Biochemist: The target is an LprI family lysozyme inhibitor from Pseudomonadaceae, with this sequence: MYRKSAATFFLAGAFAGVAHAASMKESICNSASNEGEMYQCLKHQLNTADSTLNKSYKTLVARYKNNGTQQAQGAKPQDIYLKKAQIAWIRFRDESCDFETYEAITGSGFGTIYTACLLEKTLERVNYLQWYVEHP

The starting minibinder is: MREMSPLYRELLERYIERRRAAAGGGGSAASRALARINRELRQLLARAKERIYDDDDDDDDDLDRLQALTSEIIDLLYRASQ

Predicted starting complex, target first:
């Protein structure tokens, strides 16, 4: 059976080997041929990234609550700083995307453009948290 | 520097051009409705962030709720912009 073998080369495999994570959105969403396909691809990628983000965050919170390390005098527990950073990052993402997409706000493709902005920043945050997940 | 898909870049450029062309009197009922919906959705996200910020006891659900709200809001933005 020779059909589909070349077409099933999701170049997602390239990201596995060399890990300058070319954005998964770039690989997958580059095949979209109209705005509806682009939106659906970006939404799917954002939902996936959000799920990974939330899992990563929960893993780190649990790890830092259970850390046996002494807290510095006057410092909050480490998981509290992570929570504060995550809340600040969510605000940063949303305000940055409001700023970056300002020119598009009255256009028919605004939802797609806004979703792409959220995805890009969420992937950056996932990479940030994943480093800590992988280096306990 | 960000790499954007060519389709996304084209969409962004097209909407900037439309905005420039409509500068004097470009408000359509659809454009005004879209701007109102976008403002209301941003306000809703701000309230969701405030709720997460104030809730110290149950982080596990707050981010999941924010994810679900974000997903609903981007669908509304997409449908409103069709």
């Amino acid at each position: 059976m020779y059909r589909k073998s070349a077409a099933t080369f999701f170049l997602a495999g390239a990201f596995a080997g060399v890990a300058h994570a070319a954005s998964m959105k770039e690989s997958i969403c580059n095949s979209a041929s109209n705005e509806g396909e682009m939106y659906q691809c970006l939404k799917h990628q954002l939902n996936t990234a959000d799920s990974t983000l939330n899992k990563s965050y929960k893993t780190l919170v649990a790890r830092y609550k259970n850390n046996g390390t002494q807290q510095a005098q006057g410092a909050k527990p480490q998981d509290i700083y992570l929570k504060k950073a995550q809340i600040a990052w969510i605000r940063f993402r949303d305000e940055s995307c409001d700023f970056e997409t300002y020119e598009a706000i009255t256009g028919s493709g605004f939802g797609t453009i806004y979703t792409a902005c959220l995805l890009e920043k969420t992937l950056e945050r996932v990479n940030y948290l994943q480093w800590y997940v992988e280096h306990p | 520097m960000r790499e954007m898909s060519p389709l996304y870049r084209e969409l962004l450029e097209r909407y900037i051009e439309r905005r420039r062309a409509a500068a004097g009197g470009g408000g359509s009922a659809a454009s005004r409705a879209l701007a109102r919906i976008n403002r209301e959705l941003r306000q809703l996200l701000a309230r969701a962030k405030e709720r997460i910020y104030d809730d110290d006891d149950d982080d596990d659900d707050d981010l999941d709720r924010l994810q679900a709200l974000t997903s609903e809001i981007i669908d509304l933005l997409y449908r409103a912009s069709q």

Structural biologist: All the structures and binding changes here are computational predictions, not observations.

Biochemist: True or false: in the first trial, R42S/L63E would boost the binder's predicted affinity.

Structural biologist: False; predicted affinity goes down. In helix 2, binder R42 forms a salt bridge with target D98, while in helix 3, L63 packs against target Y57. Serine loses the charge and glutamate the hydrophobic surface. Either could matter, as the variant has no reliable pose.

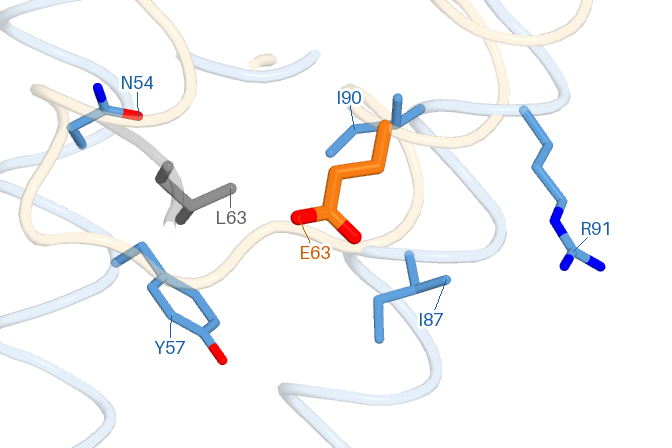
L63E overlaid on the parent pose near target N54 and Y57, with the old side chain gray, the new one orange and target residues blue. The close-ups each come from a single predicted structure, whose polar contacts are dashed; the text counts only contacts that most of the models share.

Biochemist: What impact does R42Q/L63E/Q67D/T70V have on predicted binding strength?

Structural biologist: It falls sharply, with no dependable pose. Besides changing the same positions, this replaces binder Q67, which hydrogen-bonds to target N47 and N54 and rests on D50. Aspartate might repel that acidic neighbour. Binder T70 makes only glancing contact.

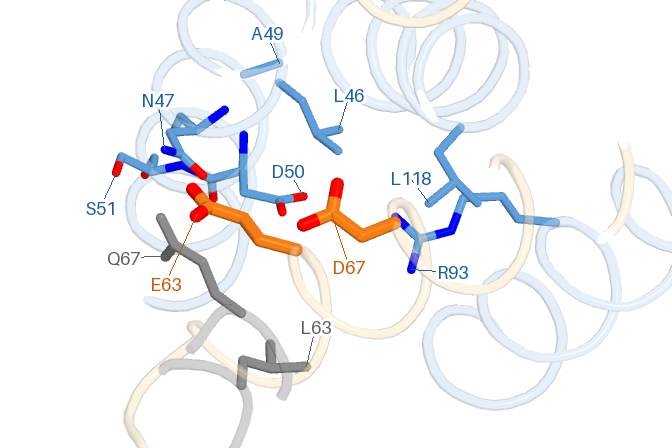
L63E/Q67D overlaid on the parent pose near target N47, D50 and S51.

Biochemist: Would Y8E/A46R/K49A/D54E give a stronger or weaker binder?

Structural biologist: Stronger, by prediction, so it becomes the parent sequence. Binder R46 newly packs on target D94 and pairs with E95. A49 gives up lysine's salt bridge to D94 but meets target I90, and the longer E54 reaches target I87. Position 8, in helix 1, stays off the interface. The pose shifts, and no single substitution can take the credit.

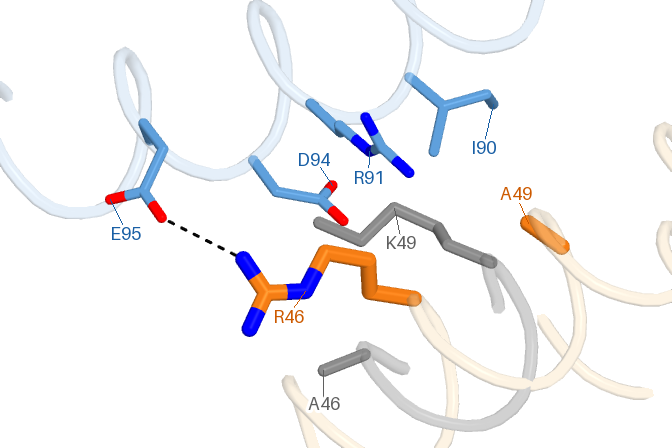
K49A/A46R beside target I90, D94 and E95.

Biochemist: Is Q67L/Y78D favourable or unfavourable for binding?

Structural biologist: Strongly unfavourable in the model, which cannot place the binder convincingly. Leucine cannot make binder Q67's hydrogen bonds to target N47 and S51. Aspartate replaces the Y78 ring that lies against target E35 and Y39, probably bringing like charges together.

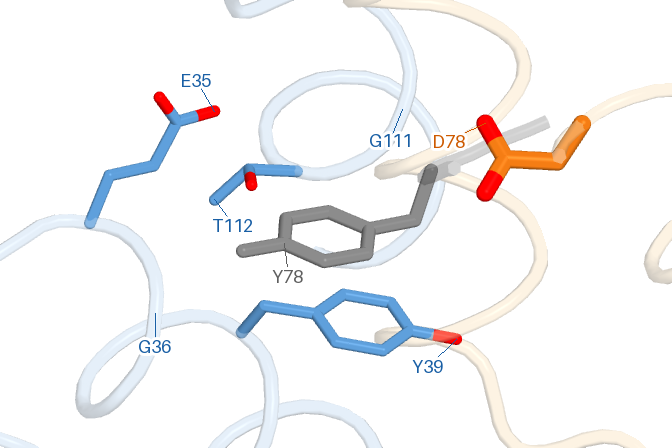
Y78D overlaid on the parent pose near target E35 and Y39.

Biochemist: Does R46N/D75L impair binding?

Structural biologist: Yes, severely in the prediction, leaving no trustworthy pose. Both substitutions remove a charge: binder R46 pairs with target E95, and binder D75 pairs with target K43 and hydrogen-bonds to Y39. Their separate costs are unknown.

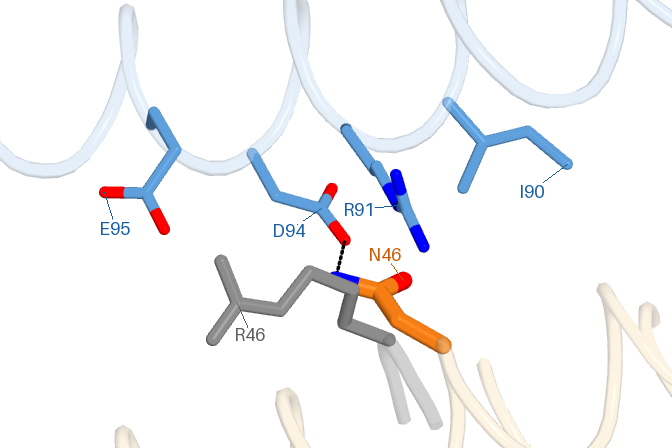
R46N beside target D94 and E95.

Biochemist: True or false: E50I would raise predicted affinity.

Structural biologist: True, predicted affinity goes up, and the parent sequence gains I50. This helix 2 residue loses its salt bridge to target R91 but still packs against it, and binder Y53 gains a hydrogen bond to target Q86. Isoleucine probably suits the arginine's aliphatic stem and the nearby target isoleucines.

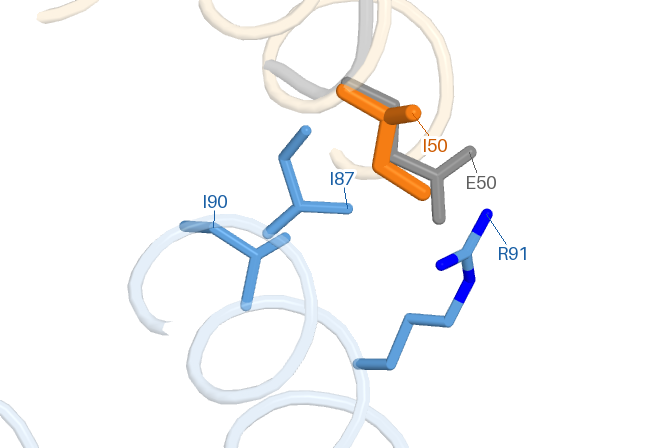
E50I beside target I87, I90 and R91.

Biochemist: How does R42K/I50N affect binding strength?

Structural biologist: Predicted strength drops steeply. Binder K42 keeps the salt bridge to target D98 but loses F110, and N50 trades packing on target R91 for a hydrogen bond. The pose moves, and binder Y53 loses its contacts with target Y57 and Q86.

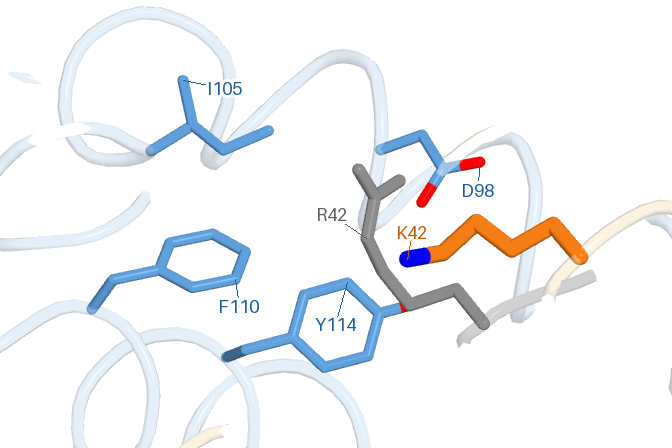
R42K beside target D98, F110 and Y114.

Biochemist: With R2L/E13Q/R42K/I74F, is the binder stronger or weaker?

Structural biologist: Much weaker, as modelled, with no credible pose. Binder positions 2 and 13 have no lasting target contact, whereas R42 pairs with target D98 and I74 sits against target Y39 and K43. Phenylalanine may crowd that spot, but it is not tested alone.

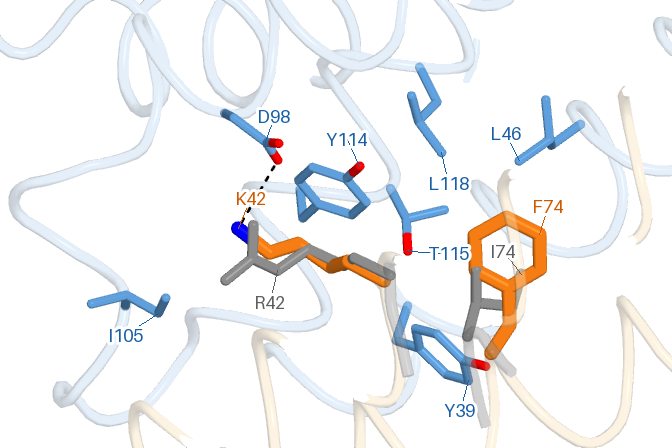
I74F/R42K near target Y39, D98 and Y114.

Biochemist: Is R18K favourable or unfavourable?

Structural biologist: Neither; the prediction looks neutral, and the parent sequence stays. This helix 1 position keeps its charge, and neither residue steadily touches the target.

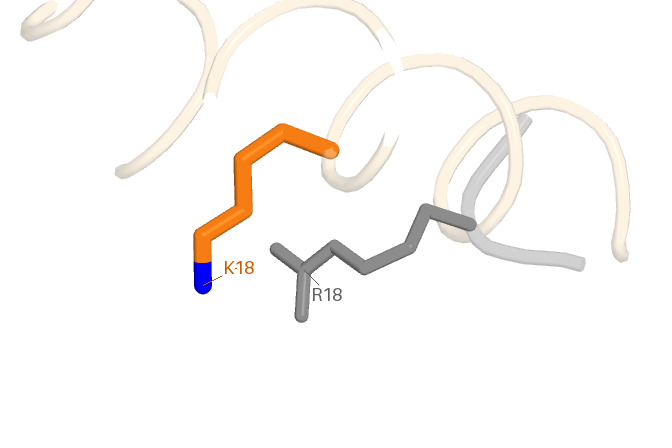
R18K, with no target residue close enough to draw.

Biochemist: Does R42K/L77I impair binding?

Structural biologist: No, predicted binding improves, and both substitutions enter the parent sequence. Binder K42 keeps target D98 and Y114 while releasing F110. In helix 3, I77 packs on both target F110 and Y114, where leucine meets only Y114. So lysine can serve at 42, which casts suspicion on I50N earlier, unless I77 is compensating here.

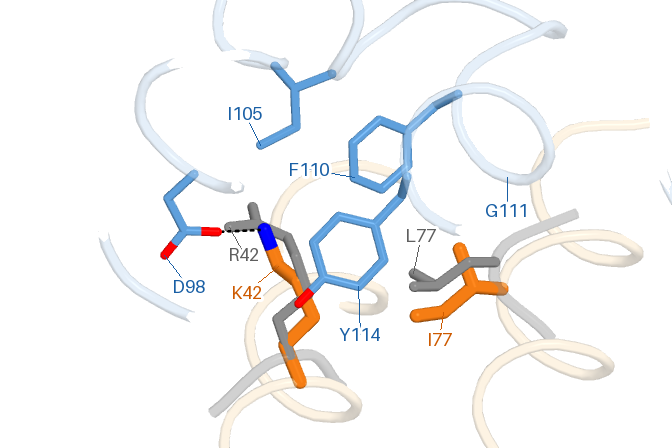
R42K/L77I beside target D98, F110 and Y114.

Biochemist: True or false: L63T would boost predicted affinity.

Structural biologist: False; it is predicted to fall. Binder L63 lies across target N54, Y57 and K58. Threonine adds a hydrogen bond to K58 but loses Y57 and the backbone hydrogen bond to N54. Leucine's longer, nonpolar side chain seems the better fit.

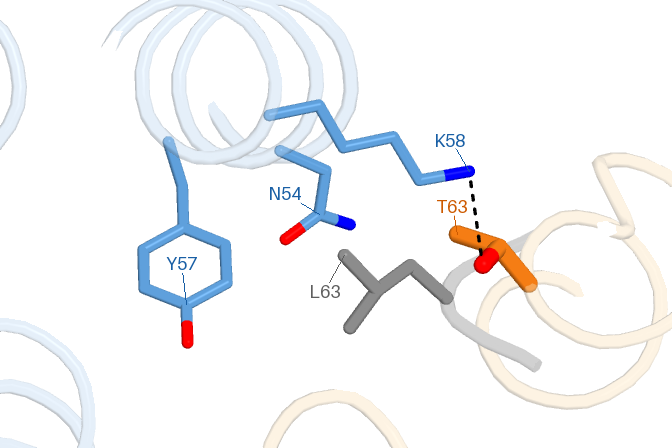
L63T beside target N54, Y57 and K58.

Biochemist: What does S71G do to binding strength?

Structural biologist: Predicted strength is about the same despite a shifted pose, so the parent sequence keeps serine. It only grazes target K43 and N47 from helix 3, and glycine still grazes K43, so there is apparently little to lose.

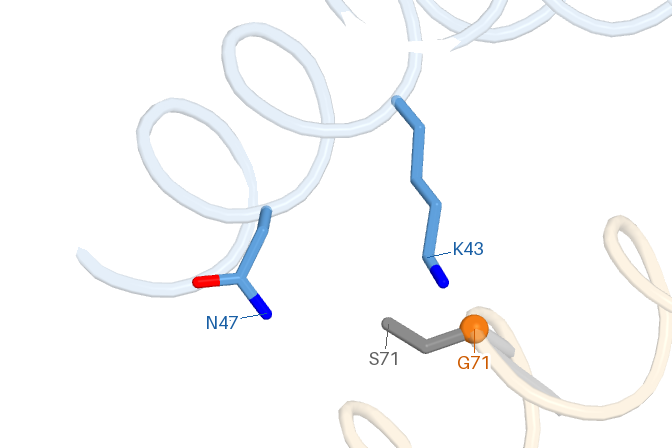
S71G beside target K43 and N47.

Biochemist: Would R2F/S71A/D75S/Y78W make a stronger or weaker binder?

Structural biologist: Far weaker in the prediction, and its placement is uncertain. Serine cannot keep binder D75's salt bridge to target K43, and tryptophan may be too bulky where Y78 meets target Y39. Binder positions 2 and 71 make little contact, so seem less likely causes.

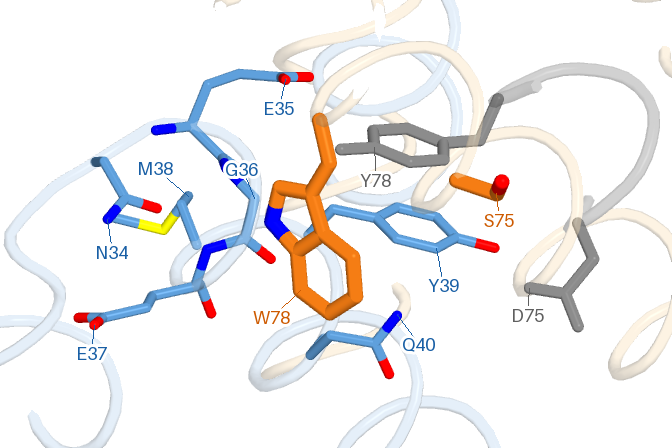
Y78W/D75S overlaid on the parent pose near target E35, G36 and Y39.

Biochemist: Is Y53F favourable or unfavourable?

Structural biologist: Highly unfavourable, by prediction. Binder Y53, in helix 2, packs among target Y57, Q86, I87 and I90 and hydrogen-bonds to Q86. Phenylalanine keeps only the isoleucines, and binder D56 loses its salt bridge to target K83. The hydroxyl probably holds the ring in position.

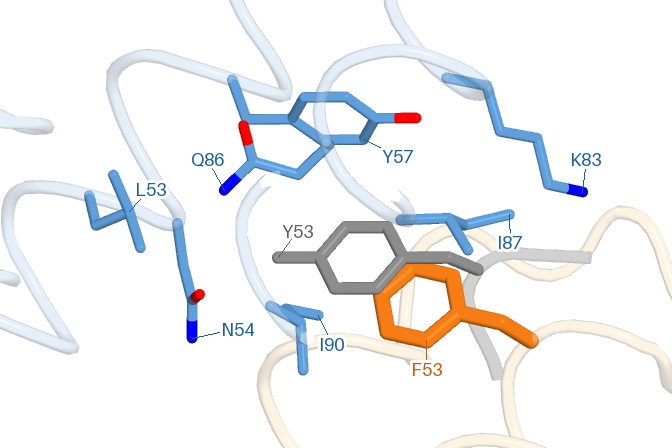
Y53F beside target Y57, Q86, I87 and I90.

Biochemist: Does D64G impair binding?

Structural biologist: Yes, predicted binding suffers greatly. Binder D64 only brushes target K58, and glycine only brushes N54, so local contacts do not explain it. Glycine may loosen this early part of helix 3: the pose shifts, and binder A49, I50 and Y53 each lose some packing.

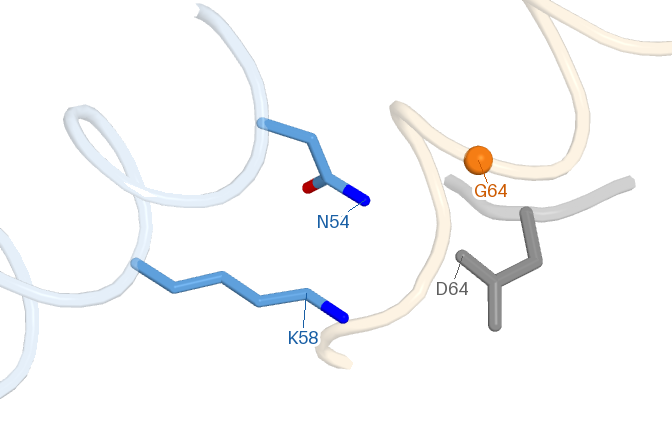
D64G beside target N54 and K58.

Biochemist: True or false: N38R/I74L would increase predicted affinity.

Structural biologist: False; predicted affinity declines. Binder R38 keeps target F110 and adds hydrogen bonds to the backbone of I105 and G107, while L74 leaves target K43 for Y114 and L118. But the pose shifts, separating binder I77 from Y114 and breaking L63's hydrogen bond to target N54. The new contacts may come at the expense of the overall fit.

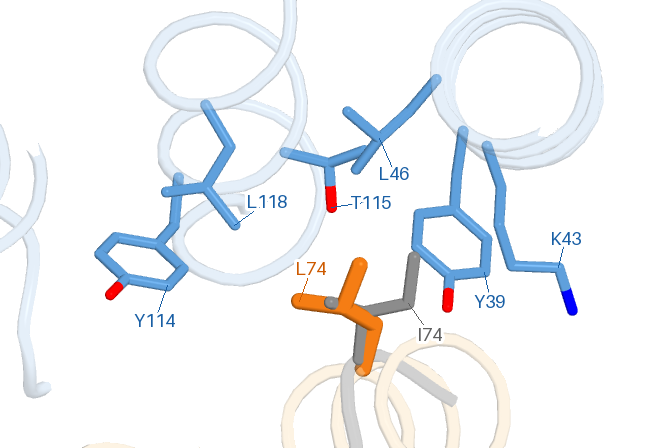
I74L beside target Y39, K43, Y114 and L118.

Biochemist: What is the impact of E8I/L12R/E54D/I74N on binding strength?

Structural biologist: A large predicted decrease, without a reliable pose. Aspartate shortens binder E54, which rests on target I87, and asparagine makes position 74 polar where isoleucine packs on target K43. Binder positions 8 and 12 lie off the interface, though they could affect folding.

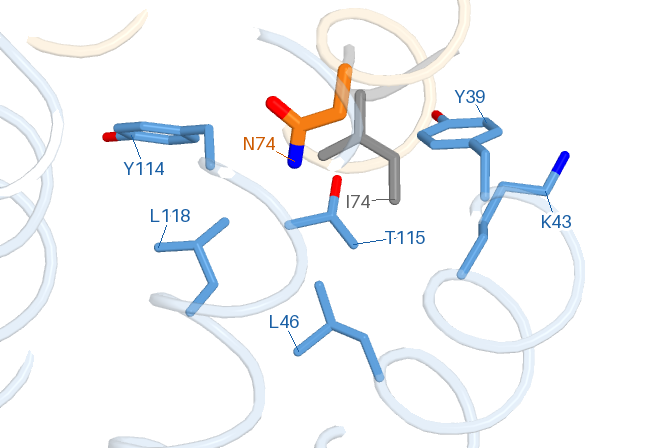
I74N beside target Y39, K43 and L46.

Biochemist: Stronger or weaker with M4S/Y15R/S31Y/E54D?

Structural biologist: Much weaker, according to the model. Binder R15 gains a salt bridge to target D98, but Y31 loses serine's contact with target T106, and D54 no longer reaches I87. Position 4 remains out of contact. The pose moves, and binder R46, A49 and I50 lose packing, perhaps outweighing the new bridge.

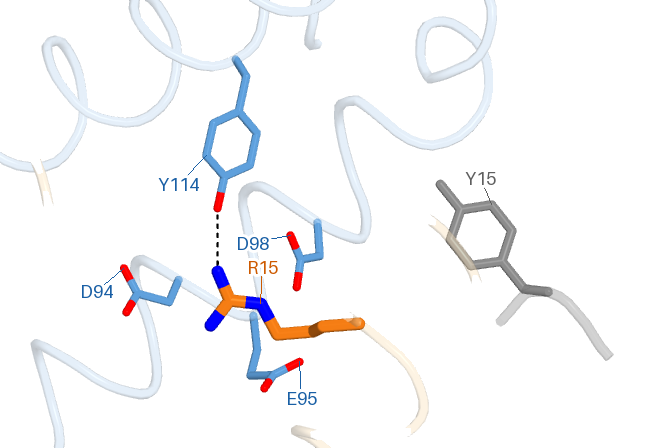
Y15R near target D94, E95 and D98.

Biochemist: Is K42A favourable or unfavourable?

Structural biologist: Very unfavourable in the prediction. Alanine still touches target Y114, but the salt bridge to D98 disappears and the pose shifts. With only this residue changed, it is the clearest sign that binder position 42 needs a long, positively charged side chain.

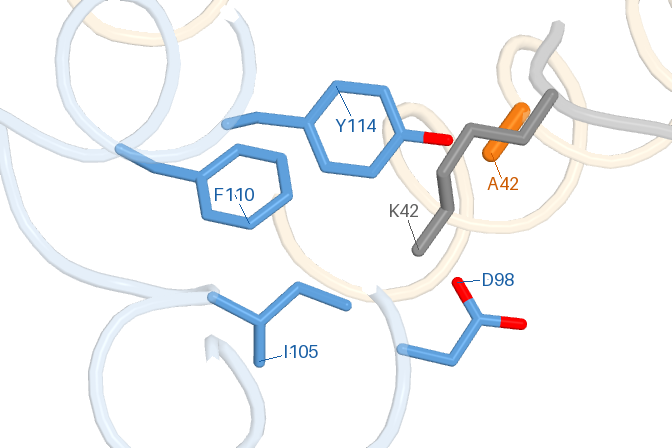
K42A beside target D98 and Y114.

Biochemist: Which design is best overall?

Structural biologist: The one carrying Y8E/R42K/A46R/K49A/E50I/D54E/L77I, which is predicted to bind far better than the start, with a confidently modelled interface: MREMSPLERELLERYIERRRAAAGGGGSAASRALARINRELKQLLRRAAIRIYEDDDDDDDDLDRLQALTSEIIDLIYRASQ

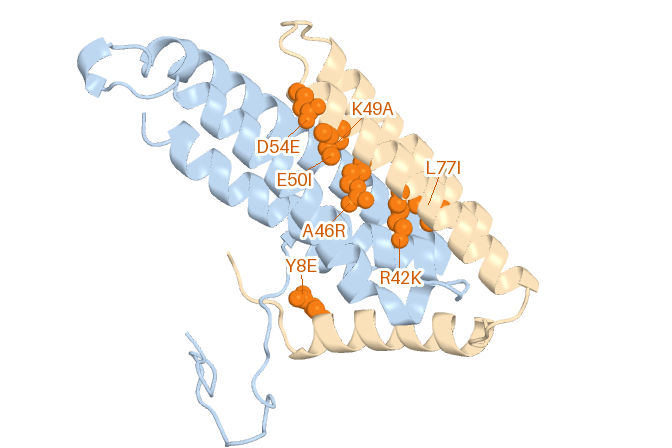
The final complex, with the target pale blue, the binder pale orange and side chains that differ from the start as orange spheres.

Biochemist: What does this target want from a binder?

Structural biologist: The predictions favour a binder that grips through helices 2 and 3. On helix 2, they favour lysine or arginine at 42 for target D98, isoleucine at 50 against target I87 and R91, and tyrosine at 53 with its hydroxyl on target Q86. R46 facing target E95, a small A49 and E54 reaching target I87 also fit, though they arrive together.

On helix 3, they favour leucine at 63 against target Y57. With evidence only from combined substitutions, they also favour Q67 by target N47, I74 and D75 at target K43, I77 against target F110 and Y114, and Y78 on target Y39.

They argue against removing the charge at binder position 42 or the hydroxyl at 53, and against a polar residue at 63 or glycine at 64. A new hydrogen bond or salt bridge does not seem worth having if the surrounding packing is lost.